Reshaping a minibinder for ribosomal protein bL25

The starting design is a helical minibinder of 67 residues that rests its second, third and fourth helices against large ribosomal subunit protein bL25 from a Syntrophaceae bacterium. All structures and binding effects here are computed estimates that only experiments could confirm.

Target: MEINELKATLRNNTGKGVARRLRKSGLVPAVVYGNNKDTLLLAVSANELTKLLRGKEENVFINLRVENGKIIEKFTLIKELQLNPVNRKFLHVDFYEIDKQQAITLDIPIHFKGEAVGVELGGDLHHVKREIKVSCLFAVLPDFFEVDVSHLNIGDSIKVQDLKLPEGITILDHEDTILASVTAPKTTVQAEQIEEVEPVVGEEPKEQS

Starting binder: GEEEIKKELEAAIKEVEETNSLEAFEELEKLFDYKIEEFREQFPKFNPVELIDKMGDLEEKFEELRQ

Backbone model:
């Protein structure tokens, strides 16, 4: 698990003019809350935030260096990130401060590996869920769950109850929740009903298998 | 340089705060936005948060006075 550092400057105002001027200056309005502490208003560099988030799909943990006459460090995760959908610029960031000695609840992404036997036989593999909600201490938190789908035949599925987890991790999703399944291919839907295709003796070749 | 421009903006903010003139505030708004943009180009390491925050305090004051 990679821990990144990010400088944050304390601010006091939330008005629309303040937010506009911050963004125009290459900063992103932010807040930090949680761990039974008061909410702090922050500004962070948009460029630095972009560097930290580049190519990441897992949960991102950030050690915030908050400047307020002195430097205060807060261990956080990104709780929410707002982007302008047109130009992809950051609008706002929520940081949640965590206590490493208390259980945290978050969604962990699933990485499916292997090629299902059912797909080799013409089936379609469906990734029904991309993440699993868990509760655990930070020390045992995985970046992702790796799920092997190699053994799935057409009609098979993998459920939450089929996962093997390290000690200390509690899954909050229901045990019957399906993570991935293999279904029959749609391209075979036009299987003709063949009443008689072989006009002579319609015996199948006998094979000892 | 950098410190002197910062002191100039701080002085302008304080002057408008003391005079309570909406017209002066609106002129300061235009000057502020222009100077901050110029600052960022000349001094990439300049952190404008304190100045933006002070401008926010002034904006709030004038919103109260207009009501």
């Amino acid at each position: 698990m990679e821990i990144n550092e990010l400088k944050a400057t304390l601010r006091n105002n939330t008005g629309k003019g303040v937010a506009r001027r911050l963004r125009k200056s290459g900063l992103v309005p932010a807040v930090v809350y949680g761990n039974n502490k008061d909410t702090l208003l922050l500004a962070v560099s948009a460029n630095e935030l972009t560097k930290l988030l580049r190519g990441k799909e897992e949960n991102v943990f950030i050690n915030l260096r908050v400047e307020n006459g002195k430097i205060i460090e807060k261990f956080t995760l990104i709780k929410e990130l707002q982007l302008n959908p047109v130009n992809r610029k950051f609008l706002h960031v929520d940081f949640y401060e965590i206590d490493k000695q208390q259980a945290i609840t978050l969604d962990i992404p699933i990485h499916f590996k292997g090629e299902a036997v059912g797909v080799e036989l013409g089936g379609d593999l469906h990734h029904v869920k991309r993440e699993i909600k868990v509760s655990c201490l930070f020390a045992v938190l995985p970046d992702f769950f790796e799920v092997d789908v190699s053994h799935l035949n057409i009609g098979d599925s993998i459920k939450v109850q089929d996962l093997k987890l390290p000690e200390g991790i509690t899954i909050l999703d229901h045990e019957d929740t399906i993570l991935a399944s293999v279904t029959a291919p749609k391209t075979t839907v036009q299987a003709e009903q063949i009443e008689e295709v072989e006009p002579v003796v319609g015996e199948e070749p006998k094979e000892q298998s | 340089g950098e410190e002197e421009i910062k002191k100039e903006l701080e002085a302008a903010i304080k002057e408008v705060e003391e005079t309570n003139s909406l017209e002066a505030f609106e002129e300061l708004e235009k000057l502020f936005d222009y100077k901050i943009e110029e600052f960022r180009e000349q001094f990439p390491k300049f952190n404008p948060v304190e100045l933006i925050d002070k401008m926010g305090d002034l904006e709030e004051k004038f919103e109260e006075l207009r009501q």

The binder's Glu29, Asp33 and Glu59 form salt bridges with Arg21 on a target helix, and Asp33 also reaches the target's Arg20. Binder Ile52 lies against target Val18, Arg21 and Leu22. Binder Asp53 and Asp57 hydrogen-bond to the target loop carrying Asn12 and Asn13, while binder Asn47, Pro48 and Val49 meet the target's strands around Thr9 and Leu27. Each trial mutates the incumbent, the best binder so far, and is compared with it.

1. Are Arg40Gln, Ile52Val, Asp57Ser and Glu59Asp a good or a bad idea for binding? Neither, really: predicted binding holds steady, and the starting design stays the incumbent. Val52 touches the same target residues as isoleucine, Ser57 keeps the hydrogen bond to target Asn13, and Asp59 still pairs with target Arg21. Gln40 loses target Gly26, while binder Glu37 gains a salt bridge to target Lys24. The smaller side chains seem to do much the same jobs.

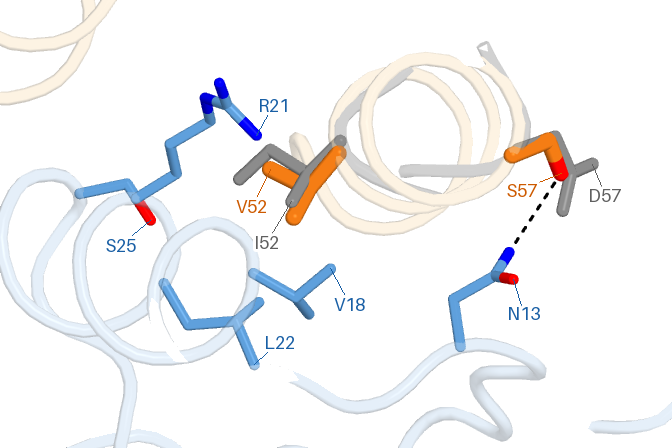
Ile52Val and Asp57Ser near target Asn13, Val18, Arg21 and Leu22, with old side chains gray, new ones orange and target residues blue. The close-ups each come from a single predicted structure, whose polar contacts are dashed; the text follows the consensus of the predictions, so the two can differ.

2. Will Arg40Pro, Pro44Gln, Asp53Met and Met55Leu let the binder engage the target more strongly? Yes, the prediction is for stronger binding, and all four are carried forward. Met53 gives up aspartate's hydrogen bonds but lies along the target's Arg11, Asn12 and Asn13 and reaches its Val18. Leu55 settles against target Arg21, which methionine only grazed, and Gln44 takes over target Ser25 and Gly26 from position 40. Added nonpolar contact may explain the gain, though no single mutation can be credited.

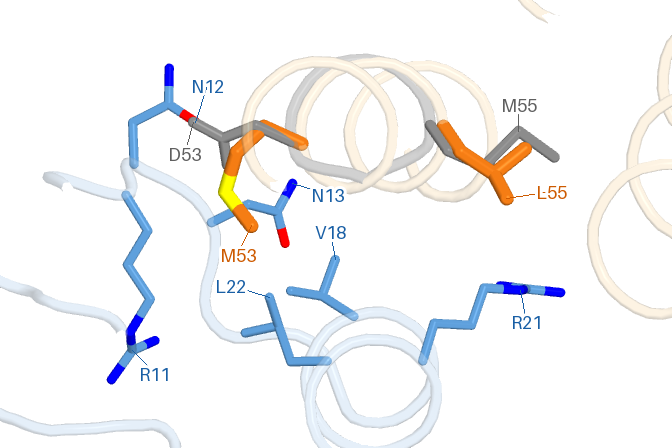
Asp53Met and Met55Leu beside target Arg11, Asn12, Asn13, Val18 and Arg21.

3. Does a variant with Asp33Asn, Glu37Gly, Gln44Tyr and Ile52Trp at least match the incumbent? No, it is predicted to fall far short, and it cannot be placed reliably on the target. With no new contacts to read, the old ones offer the clues. Asn33 lacks the charge that paired with target Arg20 and Arg21, and tryptophan may be too bulky for isoleucine's place by target Val18 and Leu22.

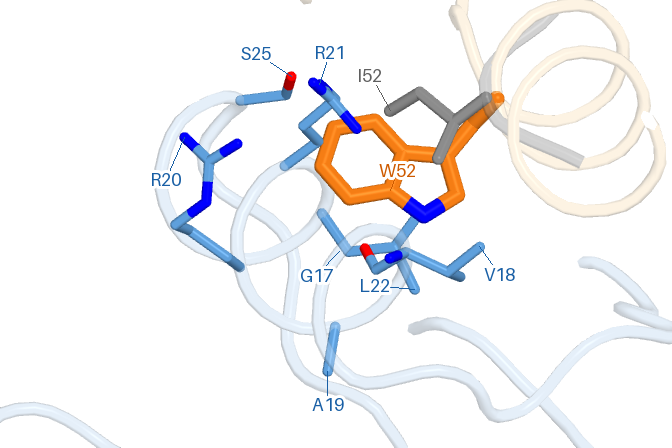
Ile52Trp, laid onto the incumbent's pose, near target Val18, Arg21 and Leu22.

4. Would Glu29Leu, Phe43Trp, Asp57Asn and Glu60Arg help or hurt? They hurt, with a large drop in predicted binding. Leu29 only brushes target Arg21, where glutamate made a salt bridge, and Arg60 drops the hydrogen bond to target Asn13. Binder Pro48 and Met53 also lose target Leu27 and Val18, respectively. Asn57 keeps its bond to that same Asn13 and Trp43 adds one to target Ser25, but these apparently cannot make up the loss.

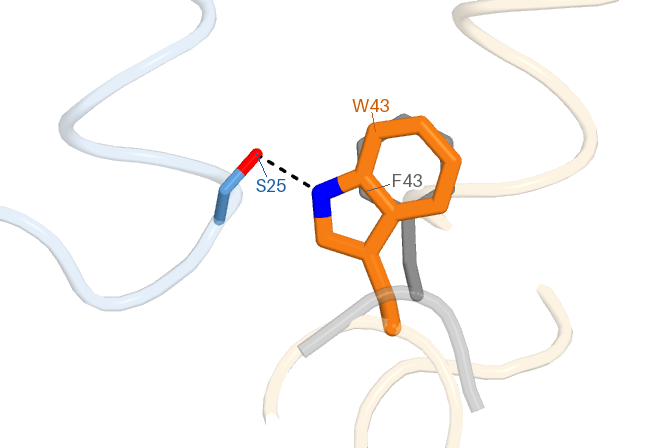
Phe43Trp next to target Ser25.

5. Will Glu29Asp, Phe32Tyr, Ile52Leu and Glu60Arg strengthen the binder's hold? No, the modelled hold is far weaker, with no dependable bound arrangement. Three of these mutations are chemically mild, but shape matters too. The shorter Asp29 may struggle to reach target Arg21, and Leu52 branches differently from the isoleucine that fitted against target Val18 and Leu22.

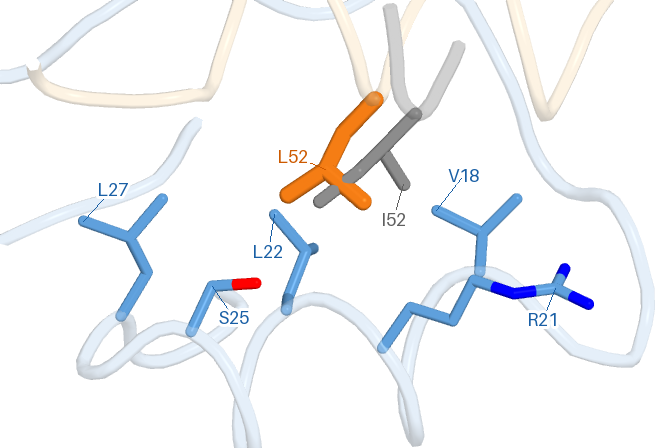
Ile52Leu among target Val18, Arg21 and Leu22.

6. Can the binder take Phe32Ile, Asp33Asn and Ile36Thr and stay level with the incumbent? No, predicted binding falls far below it, and the binder's position becomes uncertain. All three sit on the second helix, facing target Arg21. Asn33 cannot form aspartate's salt bridges, and Thr36 offers less nonpolar surface than the isoleucine that lay against target Arg21 and Lys24. Either could contribute.

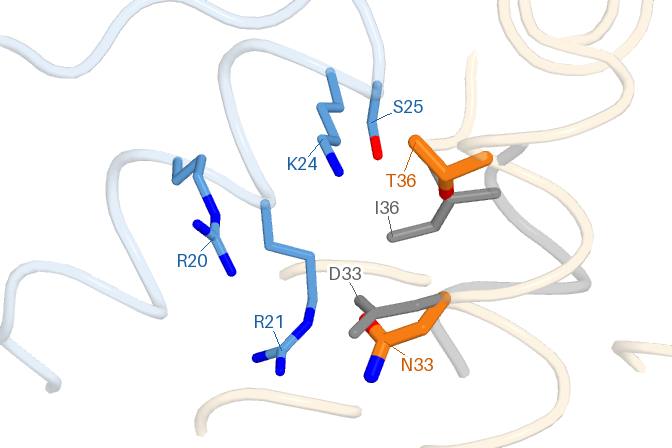
Ile36Thr and Asp33Asn opposite target Arg20, Arg21 and Lys24.

7. How about Glu29Leu, Phe32Val, Val49Leu and Glu60Gln: good for binding or bad? Bad, by a wide predicted margin, and no trustworthy complex emerges. Leu29 again removes an acidic partner of target Arg21, a plausible cost. Leu49 also adds bulk where valine met target Thr9, and Gln60 neutralizes a side chain bonded to target Asn13, but their effects cannot be separated.

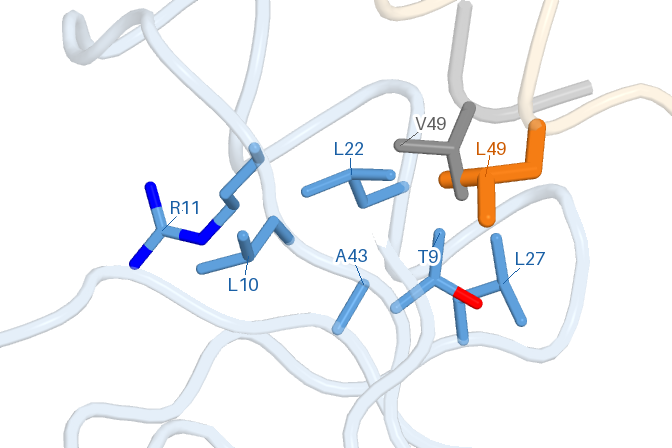
Val49Leu near target Thr9, Arg11, Leu22 and Leu27.

8. Do Glu29Gln, Gln44Phe, Leu55Phe and Glu60Ile make for tighter engagement? No, engagement is computed to be much weaker, and the model finds no convincing placement. Gln29 keeps glutamate's size without its charge, and Ile60's side chain cannot hydrogen-bond to target Asn13. The two aromatic rings may also crowd the spots where Gln44 met target Ser25 and Leu55 met target Arg21.

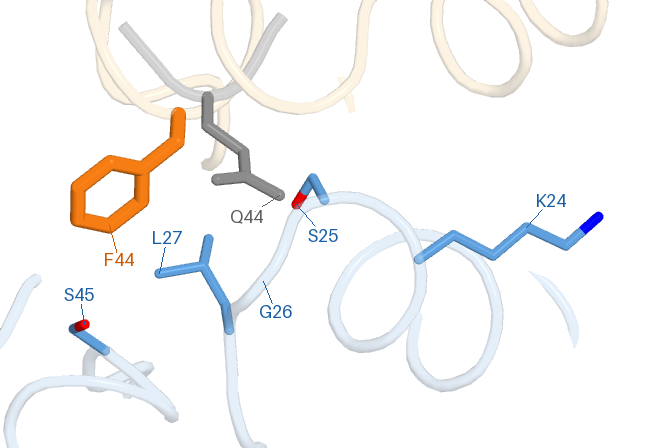
Gln44Phe beside target Lys24, Ser25, Gly26 and Leu27.

9. Does the variant with Glu37Met, Gln44Arg and Leu55Phe measure up to the incumbent? No, it is predicted to be far worse, and how it would sit is unclear. The acids paired with target Arg21 are all retained, so they alone seem insufficient. Arg44 brings positive charge toward an already basic target helix, and Phe55 may fit poorly where leucine lay. Glu37 had no lasting target contact to lose.

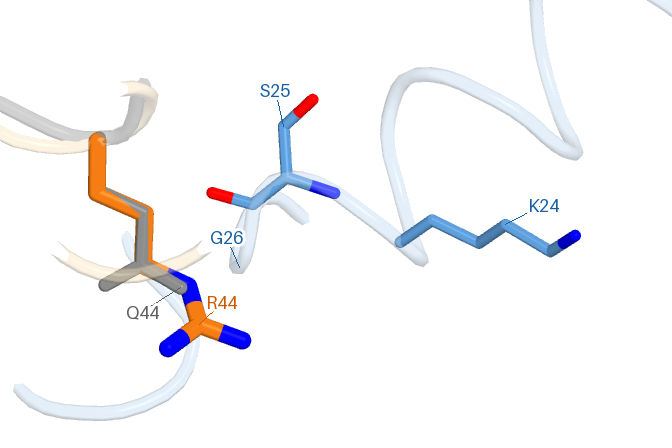
Gln44Arg near target Lys24, Ser25 and Gly26.

10. Is it a good idea to combine Glu29His, Glu37Gln, Asp57Ile and Glu60Gln? No, expected binding drops sharply, leaving no reliable picture of the complex. Four acidic side chains go at once. His29 is probably a poor substitute in the salt bridge to target Arg21, and Ile57 has no polar group to continue aspartate's hydrogen bond to target Asn13.

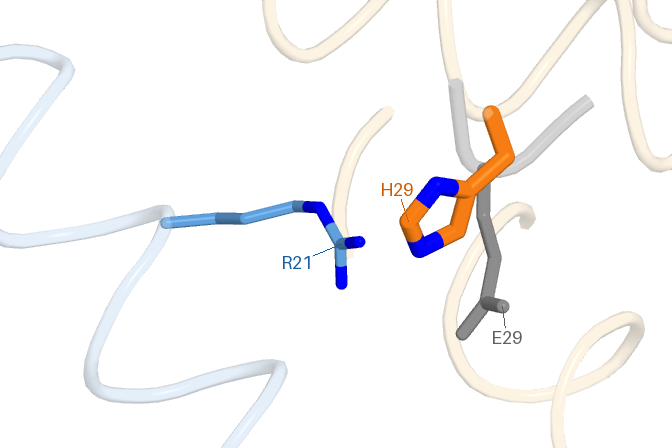
Glu29His facing target Arg21.

11. Will Asp33Gln, Met53His, Leu55Gln and Asp57Leu give a stronger grip? No, the predicted grip is far weaker, and the binder finds no settled position. Positions 33 and 57 lose the acids that held the target's arginine pair and Asn13. Meanwhile, polar residues replace the methionine and leucine that covered target Val18 and Arg21. The chemistry looks mismatched in both directions.

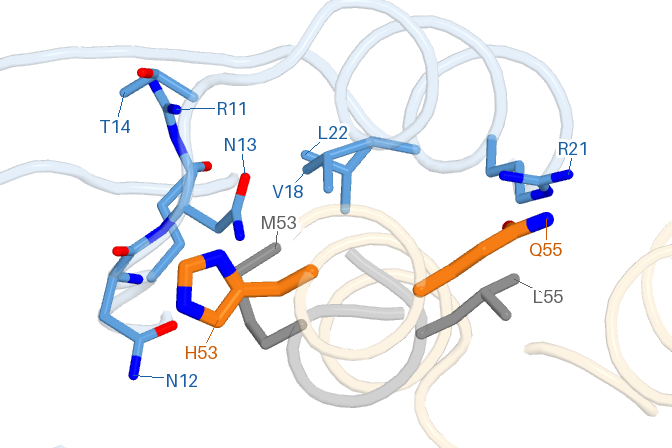
Met53His and Leu55Gln, laid onto the incumbent's pose, near target Asn12, Asn13, Val18 and Arg21.

12. Is a binder with Glu27Arg, Glu38Gln and Glu64Pro at least as good as the incumbent? Yes, it is predicted to surpass it, and all three mutations are kept. None of these positions, two on the second helix and one late in the fourth, holds a lasting target contact before or after, so contacts do not explain the gain. Removing three glutamates might ease repulsion within this very acidic binder, but that is conjecture.

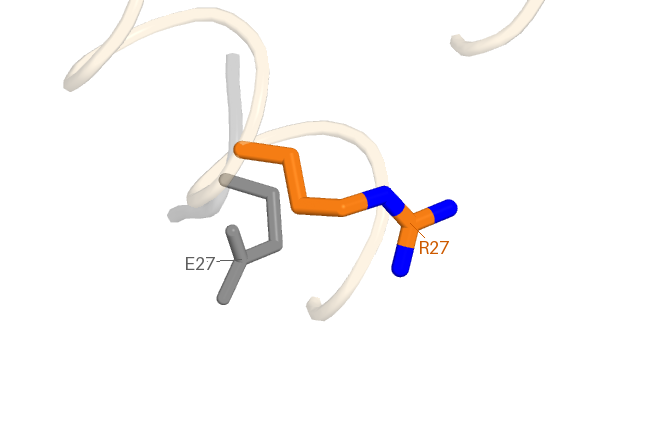
Glu27Arg, with no target residue close enough to be drawn.

13. Are Glu4Ala, Glu41Lys and Asp57Val good or bad for binding? Bad, as predicted binding drops. Positions 4 and 41 make no regular contact with the target in either form. Val57 merely skims target Asn13, where aspartate made a hydrogen bond. That lost bond is the likeliest cause, and it fits with Ser57 keeping the bond at no evident cost in trial 1.

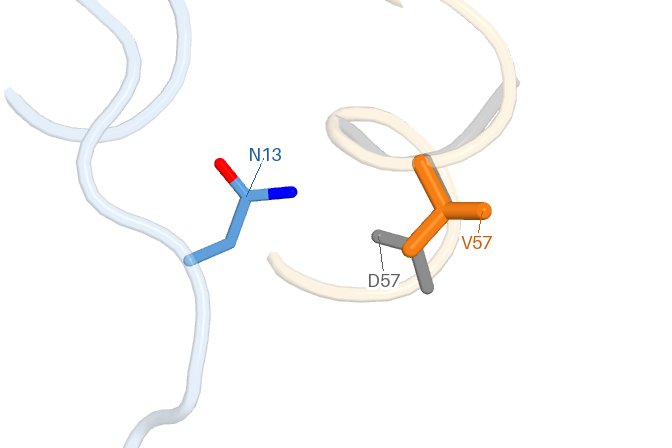
Asp57Val beside target Asn13.

14. Can Glu29Asp, Phe32Leu, Ile52Met and Glu60Tyr draw the binder more firmly onto the target? No, binding is modelled as much weaker, without a credible docked arrangement. The first three all alter side chains touching target Arg21. Asp29 shortens the acid's reach, Leu32 removes an aromatic ring, and Met52 swaps a compact branched shape for a long flexible one. Tyr60 may also disturb the bond to target Asn13.

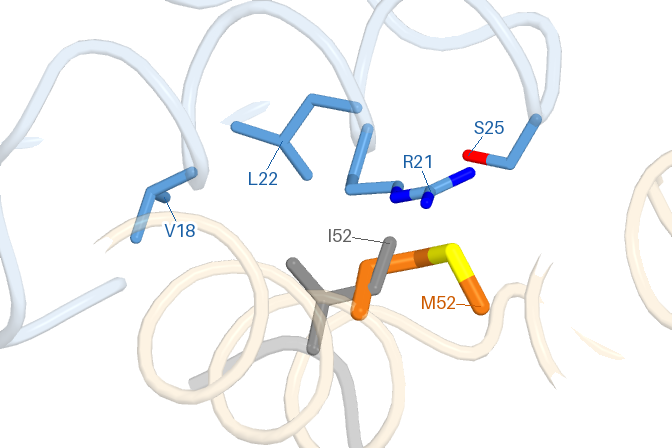
Ile52Met against target Val18, Arg21 and Leu22.

15. Does a variant carrying Asn47Leu, Glu59Lys and Glu60Ala clear the bar set by the incumbent? No, it misses by a long way in the prediction, and its placement is unresolved. Lys59 puts a positive charge where glutamate paired with target Arg21, probably turning attraction into repulsion. Leu47 and Ala60 also remove the groups that hydrogen-bonded to target Thr9 and Asn13.

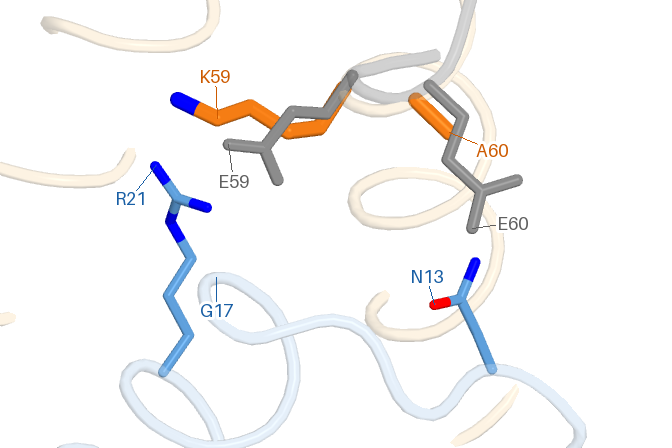
Glu59Lys and Glu60Ala, laid onto the incumbent's pose, near target Asn13, Gly17 and Arg21.

16. Would Asp33Asn, Val49Pro, Ile52Arg and Met53Tyr be a good move or a bad one? A bad one: computed binding falls steeply, and no pose can be trusted. Arg52 places a charge where isoleucine met the nonpolar target Val18 and Leu22, close to target Arg21. Tyr53 is bulkier and stiffer than the methionine that followed the target loop, and Asn33 again gives up the salt bridges. Any of these could be responsible.

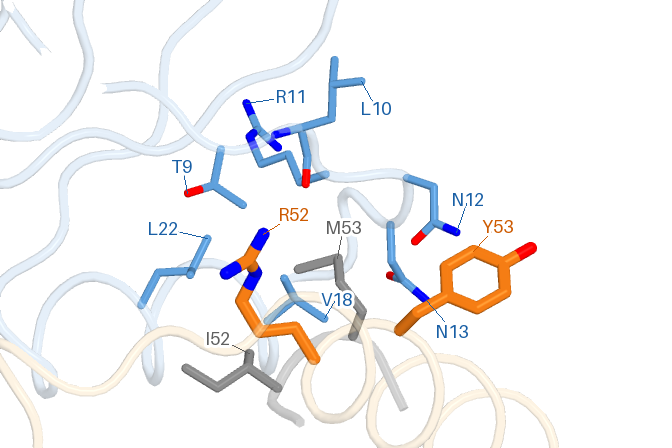
Ile52Arg and Met53Tyr, laid onto the incumbent's pose, near target Arg11, Asn12, Asn13, Val18 and Leu22.

17. Will Phe46Pro, Pro48Met, Glu60Arg and Phe62Tyr make the binder engage more strongly? Yes, more strongly according to the prediction, and this becomes the incumbent. Pro46 gains contact with target Thr9. Met48 lets go of target Leu27, but binder Gln44 shifts onto it and hydrogen-bonds to the backbone of target Ser25. Arg60 bonds to target Asn13 as glutamate did, and Tyr62 stays off the interface. Since Glu60Arg also appeared in two much poorer variants, the gain may come from the rearrangement near the start of the fourth helix.

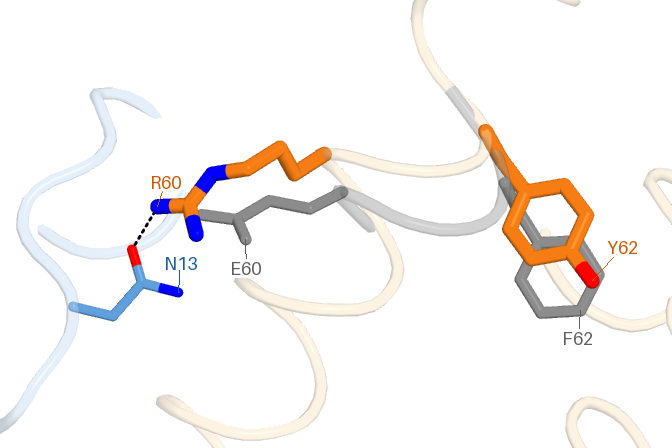
Glu60Arg and Phe62Tyr, with target Asn13.

18. With Gln44Pro, Pro46Phe, Met53Asp and Arg60Glu, does the binder keep pace with the incumbent? No, it is predicted to fall far behind. All four restore starting residues. Pro44 loses target Ser25 and Leu27, Phe46 loses target Thr9, and Glu60 makes only glancing contact with target Asn13. Asp53 regains hydrogen bonds to the loop backbone but leaves target Val18 and Leu22, which suggests that nonpolar coverage is worth more here.

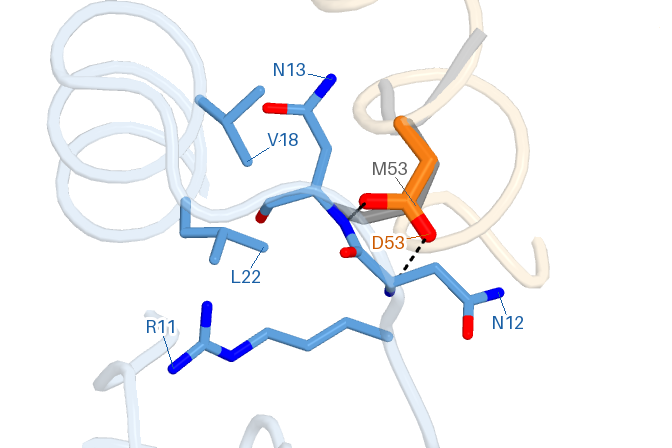
Met53Asp near target Arg11, Asn12, Asn13, Val18 and Leu22.

The best design overall is that of trial 17, which combines the mutations of trials 2, 12 and 17. It is predicted to bind far better than the starting design, with a confidently modelled interface.

Final binder: GEEEIKKELEAAIKEVEETNSLEAFERLEKLFDYKIEQFPEQFQKPNMVELIMKLGDLERKYEPLRQ

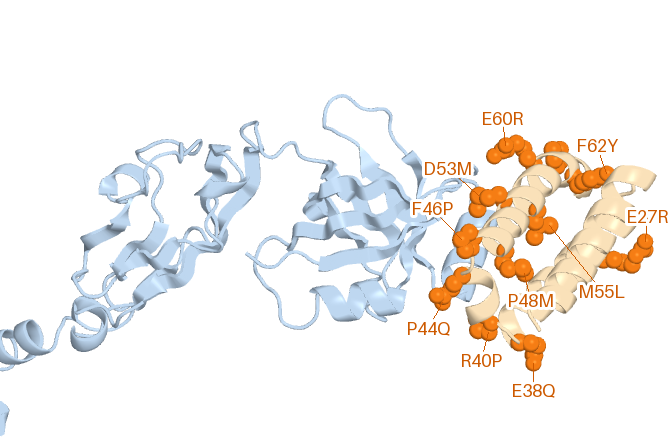
The whole final complex, with the target pale blue, the binder pale orange and side chains that differ from the start shown as orange spheres.

What does this target want from a binder? Since every trial changed several residues, the answer is an inference. The predictions favor acids around the target's Arg20 and Arg21: glutamate at binder position 29, aspartate at 33, and either acid at 59. Binder Ile36 and Leu55 add nonpolar contact along the target's Arg21. Over target Val18 and Leu22, they favor isoleucine or valine at binder position 52 and a flexible methionine at 53. Target Asn13 is best met by hydrogen-bonding side chains, such as aspartate or serine at 57 and arginine at 60. At the other edge, binder Pro40, Gln44, Pro46 and Val49 cover target Ser25, Leu27 and Thr9.

The predictions argue against neutralizing or reversing the acids that face the target's arginines, putting aromatic rings at binder positions 44, 52, 53 or 55, placing a charge at 52, or making 57 nonpolar. Even leucine at 52 and aspartate at 29 appear only in variants predicted to bind far more weakly.